# Nanobody mutations at the surface of a YebG family protein

## The starting complex

The target was a bacterial YebG family protein, and the binder was a nanobody, a single antibody domain that reaches its partner through three loops, CDR1, CDR2 and CDR3. Every structure and every outcome below was computed by a prediction model; none has been checked at the bench. Residues are numbered sequentially along each chain as shown, not by an antibody scheme.

Target sequence: MAVITRYVVEHKGVEKFVTADKKEADQYDKMLDVADNLSEYIEGKGIKIEQSVLEELSIMLSKNKDSLSKLLKGITADVLLTEEKADVVDIEAKKAKKA

Starting nanobody sequence: DVQLVESGGGLVQAGGSLRVSCAASGRTFSINIMGWFRQAPGKEREFVAAISPLGAITYYADSVKGRFTISRDSAKNTVYLQMNSLKPEDTAVYYCAAEGPDFFRLSPTEESYDYWGQGTQVTVSS

Here is the predicted structure of the unmutated complex.
Amino acid sequence: MAVITRYVVEHKGVEKFVTADKKEADQYDKMLDVADNLSEYIEGKGIKIEQSVLEELSIMLSKNKDSLSKLLKGITADVLLTEEKADVVDIEAKKAKKA
Amino acid sequence: DVQLVESGGGLVQAGGSLRVSCAASGRTFSINIMGWFRQAPGKEREFVAAISPLGAITYYADSVKGRFTISRDSAKNTVYLQMNSLKPEDTAVYYCAAEGPDFFRLSPTEESYDYWGQGTQVTVSS
């Protein structure tokens, strides 16, 4: 019998993600915190968006916050989307190393 | 440590309906982008559909729009593909896939998906 460690990421009292990797759990928890703050900020500005769409948008922005930062500095979406395609190859290499 | 397991494939007559399911084991995928791909004999694997983590956004290949519906049940850690008005050209092995947790691409490109199932055969007879 082996000791198995699992990290549970909860969001608003609901289990969202379970992993044996503490770094992955911490990263995901931080991602959700940023998404929550983005939603709150957008709502605070008075823009009416259906709640499920707002939450999805905020998660997308949180996961892509580096690209969002570059967009705000004037880098175009076309350039960033092209870079993301190149990063797909790099991500597959990193995934193989982690596996 | 993570596995995606497809089920629900089988033989169905043209014009019929079939629902395939994808269950994740080893951990929950409630915040991952999930997708379906398919590969017909002698062809390259092609995108079918993708769904956002909370299900608010879906994306479909043109060839299946209006006939196929992707959905998910986060509580069951399961993704579904409802296939209606099936055609013989829908015959393929259907694969469930997931983007890594860091990404929100909702992409038709198979390279964007880090996790893959072994597939389930769907055969549409004429």

In the starting model, the three loops sat over the target's helices and the edge of a neighboring strand. In CDR1, binder Arg27 formed a salt bridge with target Glu24, the Ser30 side chain hydrogen-bonded to the backbone of target Lys16, and Ile31 rested on target Tyr28 and Ile59 while its backbone hydrogen-bonded to Lys63. In CDR2, Ser52, Leu54, Gly55 and Ala56 gathered around target Glu56, with Leu54 also covering Glu55 and Ile59. In CDR3, Phe104 lay across Ile59, Met60 and Lys63, the Pro101 backbone hydrogen-bonded to Lys63, and Arg105 and Glu111 reached Val88 and Glu92. Each mutant below was compared with the parent, the best design up to that point.

## CDR1 and the base of CDR3

The first mutant combined T28I and Y115K. In the parent, Thr28 only grazed target Lys16 and Phe17, and Tyr115, at the far end of CDR3, had no lasting contact with the target. With T28I and Y115K, the binder was expected to bind less tightly, and the parent was kept. The model gave no reliable placement for the new complex, so its contacts cannot explain the result.

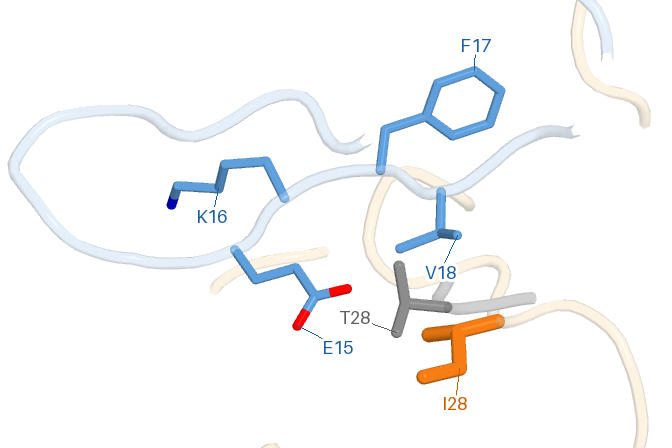
Close-up of T28I beside target residues Glu15, Lys16, Phe17 and Val18, with the old side chain gray, the new one orange and the target blue. The close-ups each come from a single predicted structure, whose polar contacts are dashed; only those that persist from model to model count as bonds in the text.

The next mutant carried I31L and T109L. Ile31 rested on target Tyr28 and Ile59 and held Lys63 through its backbone; Thr109 made no steady contact. When I31L and T109L were introduced into the parent, predicted binding to the target improved, and both were carried forward. Leu31 kept Tyr28 and the backbone hydrogen bond but gave up Ile59, Leu109 still touched nothing steadily, and the neighboring Pro101 came to rest on Tyr28. These small shifts do not clearly account for the gain.

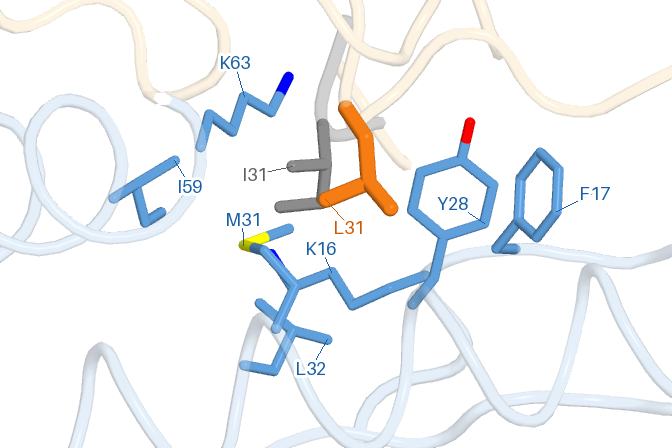
Close-up of I31L near target residues Lys16, Phe17, Tyr28, Met31, Leu32, Ile59 and Lys63.

## CDR2 over Glu55, Glu56 and Ile59

R27L and L54H were made together. Arg27 lay against target Phe17 and paired its positive charge with Glu24, while Leu54 covered Glu55, Glu56 and Ile59 and hydrogen-bonded to Glu56 through its backbone. In my reading, R27L with L54H was a large predicted loss for binding, and the parent stayed in place. No dependable pose emerged. Leucine cannot form the salt bridge with Glu24, which probably contributed, though the effect of L54H cannot be separated.

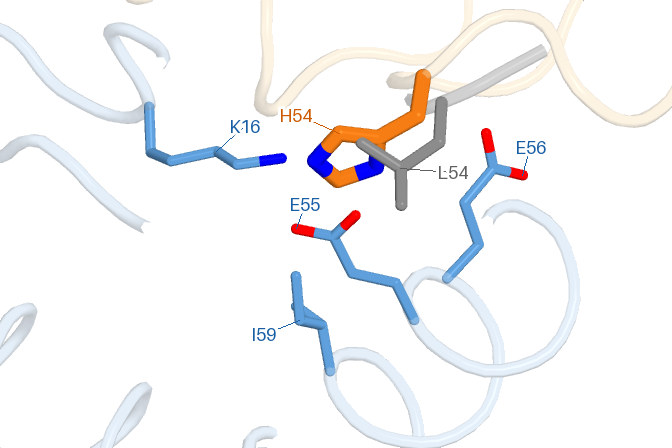
Close-up of L54H near target residues Lys16, Glu55, Glu56 and Ile59.

Another mutant paired L31W with F103W. Leu31 sat on target Tyr28 with its backbone bonded to Lys63, and Phe103 made only slight contact with Lys63. As far as binding the target goes, L31W and F103W were predicted to be strongly detrimental, and neither was kept. The new side chains could not be placed with confidence. Tryptophan is much bulkier than leucine, so crowding at position 31 is a plausible cause, but the two changes were not tested apart.

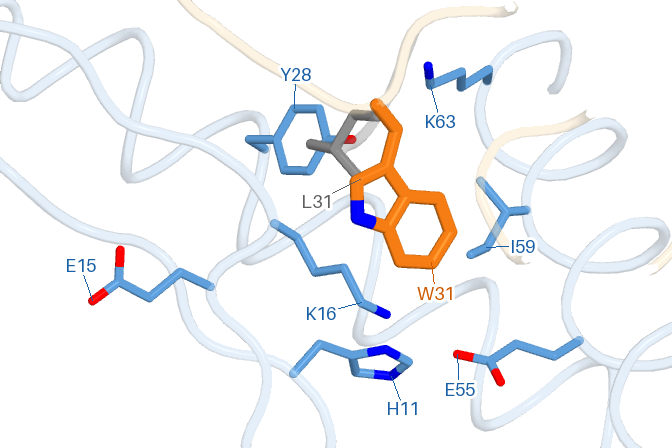
Close-up of L31W near target residues His11, Glu15, Lys16, Tyr28, Glu55, Ile59 and Lys63.

T28Y, L54E and F103W came as a set. Thr28 now rested on target Phe17, Leu54 covered Glu55, Glu56 and Ile59, and Phe103 lay lightly near Lys63. Following T28Y, L54E and F103W, the binder–target complex was predicted to show severely impaired binding, and the parent was retained. Again the model offered no trustworthy arrangement. L54E would put a negative charge where Leu54 had met two target glutamates, so repulsion is a likely part of the loss.

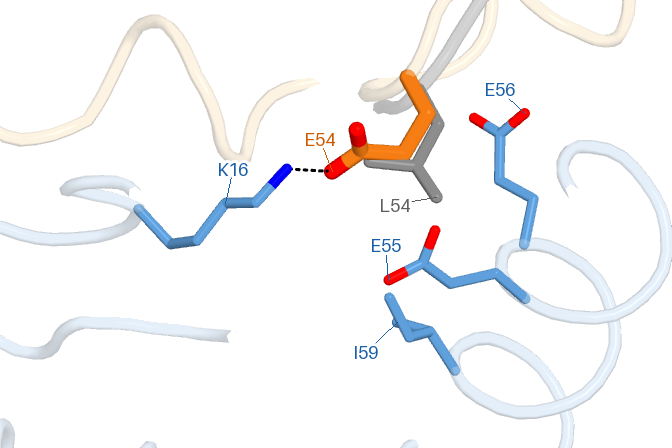
Close-up of L54E near target residues Lys16, Glu55, Glu56 and Ile59.

## The three loops around Tyr28 and Lys63

The next mutant joined L31I, I33P and P101G. Leu31 and Pro101 both rested on target Tyr28 and both hydrogen-bonded to Lys63 through their backbones; Ile33 had no steady contact. With L31I, I33P and P101G, the binder was expected to bind far less tightly, so the parent was unchanged. The pose was too uncertain to read. Glycine has no side chain to replace proline's contact with Tyr28, which may have mattered, but the three changes cannot be told apart.

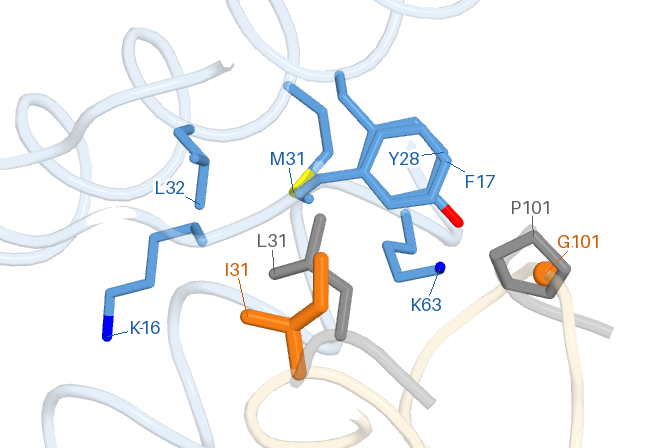
Close-up of L31I and P101G near target residues Lys16, Phe17, Tyr28, Met31, Leu32 and Lys63.

L54G was then paired with I57V. Leu54 covered target Glu55, Glu56 and Ile59, and Ile57 leaned on Glu56. When L54G and I57V were introduced into the parent, predicted binding to the target declined sharply, and both were dropped. No firm contacts could be assigned. Since glycine removes the whole side chain at position 54, lost nonpolar contact there is the likelier cause, though I57V also trimmed the surface.

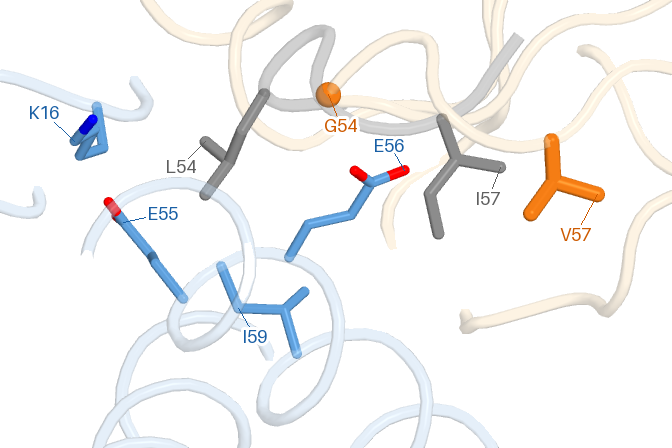
Close-up of L54G and I57V near target residues Lys16, Glu55, Glu56 and Ile59.

I33P, A56V and F103Y were combined in the following mutant. Ile33 lacked a steady partner, Ala56 rested on target Ser52, Val53 and Glu56 with a backbone hydrogen bond to Glu56, and Phe103 grazed Lys63. In my reading, I33P, A56V and F103Y together were a predicted gain for binding, and all three were carried forward. Val56 kept Val53, Glu56 and the hydrogen bond but left Ser52; positions 33 and 103 changed little. Elsewhere, Arg27 reached Val18 and Thr19 and Thr28 hydrogen-bonded to Glu15, while Leu54 lost Ile59 and Gly55 lost its backbone bond to Glu56. Valine's larger nonpolar surface beside Val53 may have helped, but the gain belongs to the set.

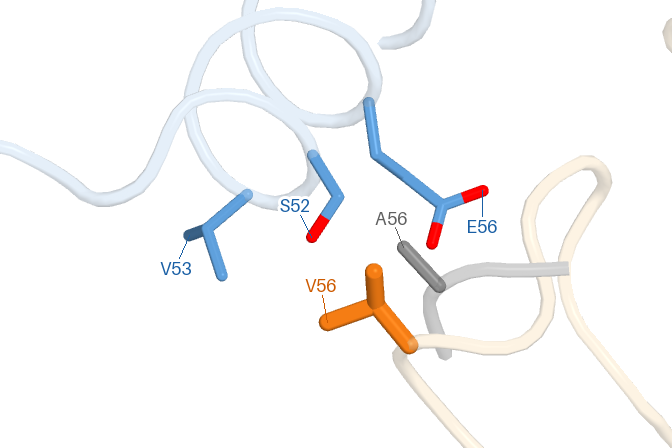
Close-up of A56V near target residues Ser52, Val53 and Glu56.

N32D and D102G were made next. Asn32 and Asp102 each only brushed target Lys63. As far as binding the target goes, N32D with D102G was predicted to be beneficial, and both joined the parent. Asp32 formed a salt bridge with Lys63 and also contacted and hydrogen-bonded to Tyr28, while the Gly102 backbone hydrogen-bonded to Tyr28. Arg27 shifted from Val18 and Thr19 toward Glu24 and Tyr28, and Thr28 exchanged its bond with Glu15 for contact with Phe17. The new opposite-charge pair at Lys63 is a reasonable explanation, with D102G's share unresolved.

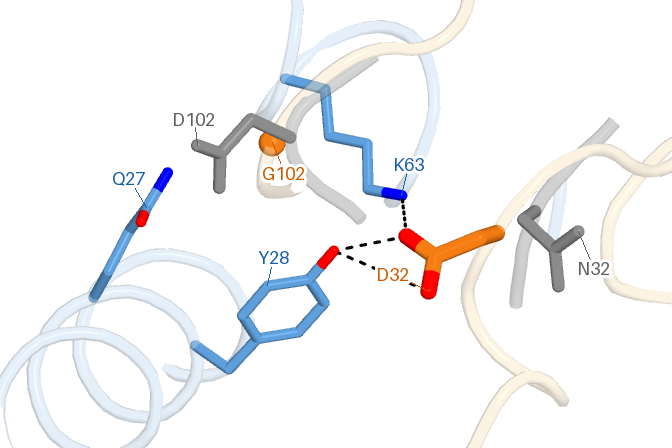
Close-up of N32D and D102G near target residues Gln27, Tyr28 and Lys63.

## Arg27, Gly55 and the CDR3 aromatics

R27K, G55T and F104L were introduced together. Arg27 touched target Phe17 and Glu24, with a salt bridge to Glu24 and a hydrogen bond to Tyr28. The Gly55 backbone hydrogen-bonded to Glu56, and Phe104 covered Glu56, Ile59, Met60 and Lys63 while its backbone bonded to Asn64. Following R27K, G55T and F104L, the binder–target complex was predicted to show badly impaired binding, and the parent was kept. The model could not settle the interface. Leucine is smaller than phenylalanine and lacks its ring, so poorer cover at position 104 may have contributed.

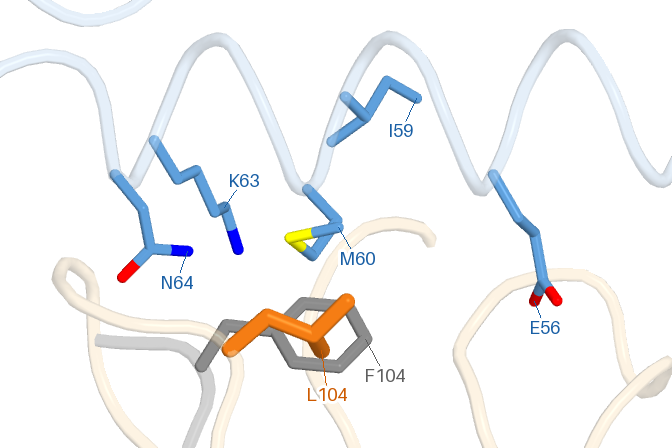
Close-up of F104L near target residues Glu56, Ile59, Met60, Lys63 and Asn64.

The next mutant held G55N, P101A and S112I. The Gly55 backbone bonded to target Glu56, Pro101 rested on Glu24, and Ser112 scarcely reached Val88. With G55N, P101A and S112I, the binder was expected to bind less tightly, and none was retained. Asn55 lost the hydrogen bond and only grazed Glu56, and Ala101 made faint contact with Glu24, Gln27 and Tyr28. Ile112 did settle on Val88, and Leu54 regained Ile59. The lost hydrogen bond at position 55 may have outweighed those gains.

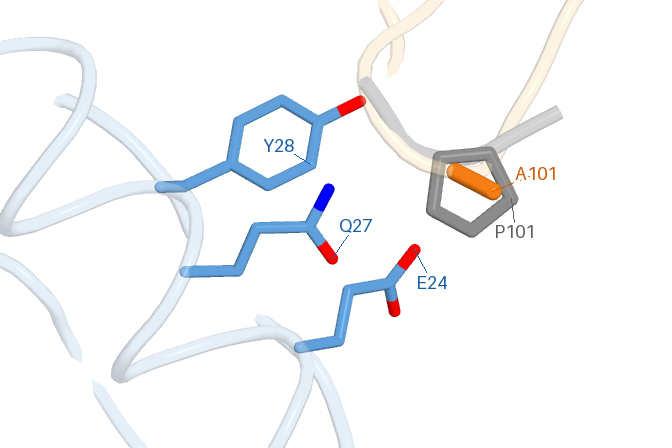
Close-up of P101A near target residues Glu24, Gln27 and Tyr28.

R27K appeared again, now with Y103I. Arg27 had the same contacts with target Phe17, Glu24 and Tyr28, and the Tyr103 backbone hydrogen-bonded to Lys63. When R27K and Y103I were introduced into the parent, predicted binding to the target declined, and the parent stood. Lys27 kept the salt bridge with Glu24 and touched Phe17 and Thr19, but lost the hydrogen bond to Tyr28. Ile103 swapped its Lys63 bond for contact with Glu84, and Phe104 left Glu56 and Ile59. A few new contacts formed around Lys16, Met31 and Glu56. Positive charge at position 27 was thus not enough to preserve the parent's predicted binding in this pair.

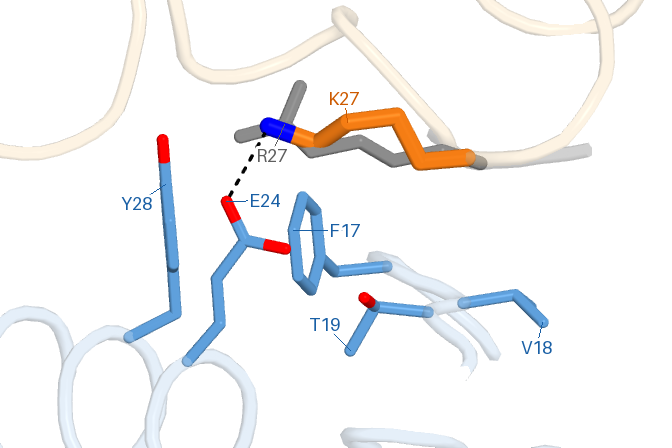
Close-up of R27K near target residues Phe17, Val18, Thr19, Glu24 and Tyr28.

D32L, L54I and F104Y were grouped in another mutant. Asp32 held target Lys63 and Tyr28, Leu54 rested on Glu55 and Glu56, and Phe104 covered Glu56, Ile59, Met60 and Lys63. In my reading, D32L, L54I and F104Y made a large predicted loss for binding, and all were discarded. Leu32 had no steady contact. Ile54 kept its contacts and added Ile59, while Tyr104 gained a hydrogen bond to Glu56 but lost Ile59 and the backbone bond to Asn64. Arg27 also lost its hydrogen bond to Tyr28. Losing the negative charge opposite Lys63 is the most likely contributor.

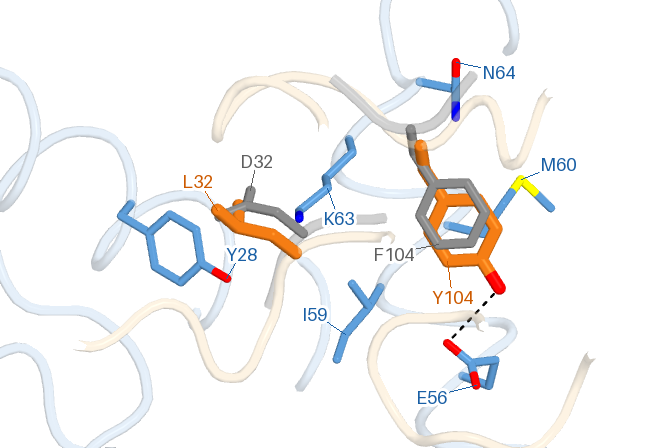
Close-up of F104Y and D32L near target residues Tyr28, Glu56, Ile59, Met60, Lys63 and Asn64.

## From the CDR2 tip to the Val88 edge

L54F, P101G and S112A were made together. Leu54 lay on target Glu55 and Glu56 with a backbone bond to Glu56, Pro101 rested on Glu24, and Ser112 was barely within reach of Val88. As far as binding the target goes, L54F, P101G and S112A were predicted to be beneficial, and all three entered the parent. Phe54 kept the earlier contacts and added Ile59, the Gly101 backbone hydrogen-bonded to Gln27, and Ala112 changed little. The larger nonpolar ring over Ile59 probably helped, though P101G may share the credit.

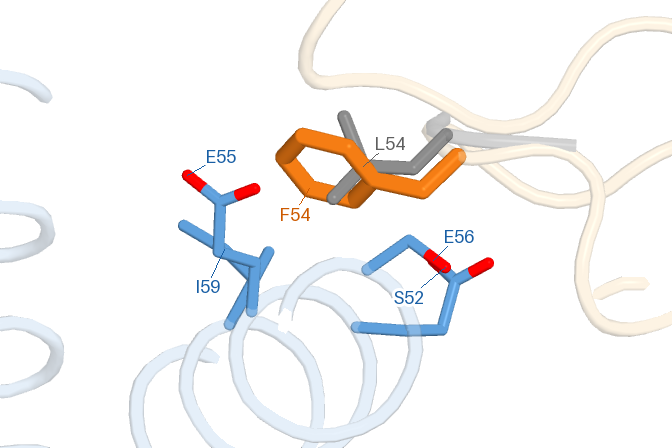
Close-up of L54F near target residues Ser52, Glu55, Glu56 and Ile59.

R27P, L31F and S107N formed the next mutant. Arg27 held target Glu24 and Tyr28, Leu31 rested on Phe17, Tyr28 and Leu32 with its backbone bonded to Lys63, and Ser107 grazed Val88. Following R27P, L31F and S107N, the binder–target complex was predicted to show severely impaired binding, and the parent was kept. Phe31 spread over His11, Lys16, Tyr28, Leu32 and Ile59, and Asn107 settled on Val88. Pro27, however, touched only Glu15, Lys16 and Val18, and Thr28 lost its hydrogen bonds to Val18. Proline carries no charge to pair with Glu24, a likely reason that the added contacts did not compensate.

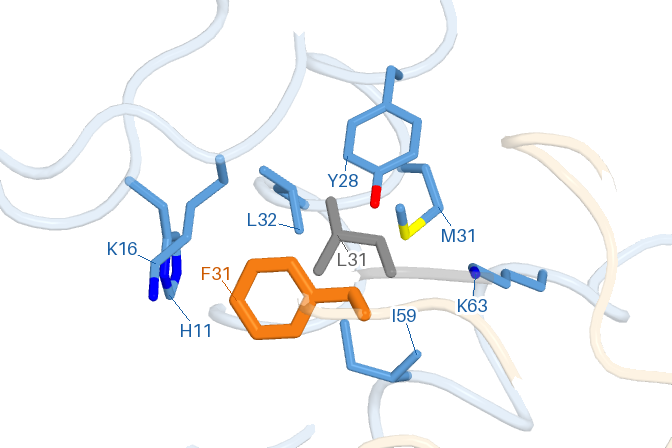
Close-up of L31F near target residues His11, Lys16, Tyr28, Met31, Leu32, Ile59 and Lys63.

P33A and F104N were paired in a further mutant. Pro33 lightly touched target Lys63, and Phe104 covered Glu56, Met60 and Lys63. With P33A and F104N, the binder was expected to bind far less tightly, and neither was kept. Ala33 had no steady contact; Asn104 hydrogen-bonded to Lys63 but no longer covered Glu56 or Met60. Backbone bonds from Gly55 to Glu56 and from Gly102 to Tyr28 also disappeared. Asparagine is smaller and more polar than phenylalanine, so the lost cover at position 104 probably mattered.

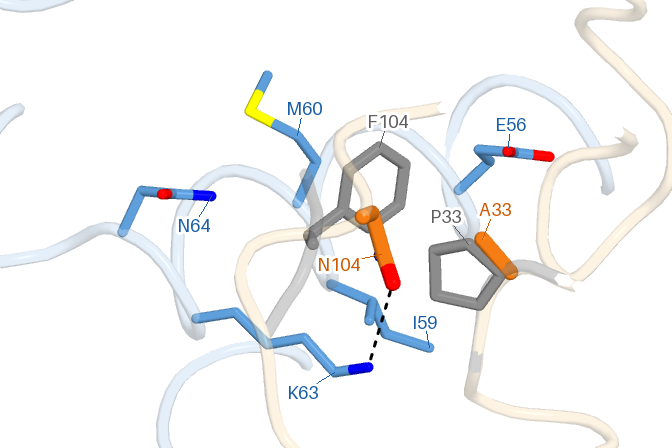
Close-up of F104N and P33A near target residues Glu56, Ile59, Met60, Lys63 and Asn64.

## The overall best design

The best design was the parent that had gained L54F, P101G and S112A. It also carried I31L, T109L, I33P, A56V, F103Y, N32D and D102G, and it was predicted to bind far better than the starting nanobody. The model was confident of its interface, although binder Glu111 remained close to the like-charged target Glu92.

Final nanobody sequence: DVQLVESGGGLVQAGGSLRVSCAASGRTFSLDPMGWFRQAPGKEREFVAAISPFGVITYYADSVKGRFTISRDSAKNTVYLQMNSLKPEDTAVYYCAAEGGGYFRLSPLEEAYDYWGQGTQVTVSS

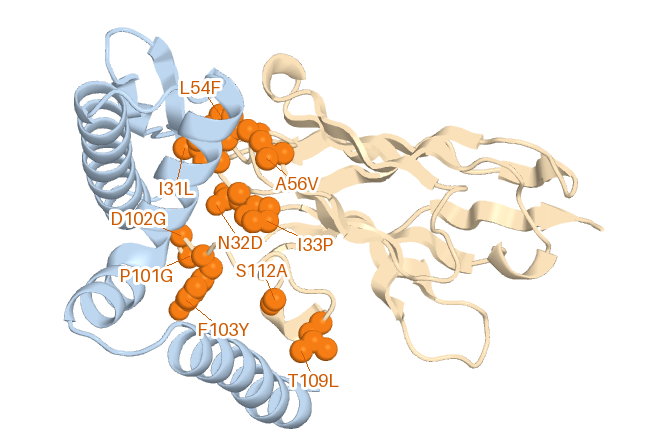
The whole final complex, with the target pale blue, the binder pale orange and the side chains that differ from the start shown as orange spheres.

## What this target wants from a binder

The predictions favor charge pairing in CDR1. Arginine at position 27 faced target Glu24 and Tyr28, and every mutant that replaced it, even with lysine, fared worse. Aspartate at position 32 suited Lys63. Leucine was the best-supported choice at position 31, where mutants with tryptophan, phenylalanine or a return to isoleucine all lost ground. All of these replacements came with other changes, so their separate costs are unknown.

In CDR2, the predictions favor a sizable nonpolar side chain at position 54, above Glu55, Glu56 and Ile59. Phenylalanine was in the best design; histidine, glutamate and glycine appeared only in mutants that lost badly. Isoleucine did too, but it kept its contacts, so it may not be to blame. Glycine at position 55 and valine at position 56 are sensible to keep, and extra negative charge near the two glutamates is best avoided.

In CDR3, phenylalanine at position 104 looks important for covering Glu56, Met60 and Lys63: leucine, tyrosine and asparagine all came with large predicted losses. Glycines at positions 101 and 102 offered backbone hydrogen bonds to Gln27 and Tyr28, but P101G appeared in both a losing and a winning mutant, so its value seems to depend on its surroundings. Glu111, near Glu92, was never varied and remains an open question.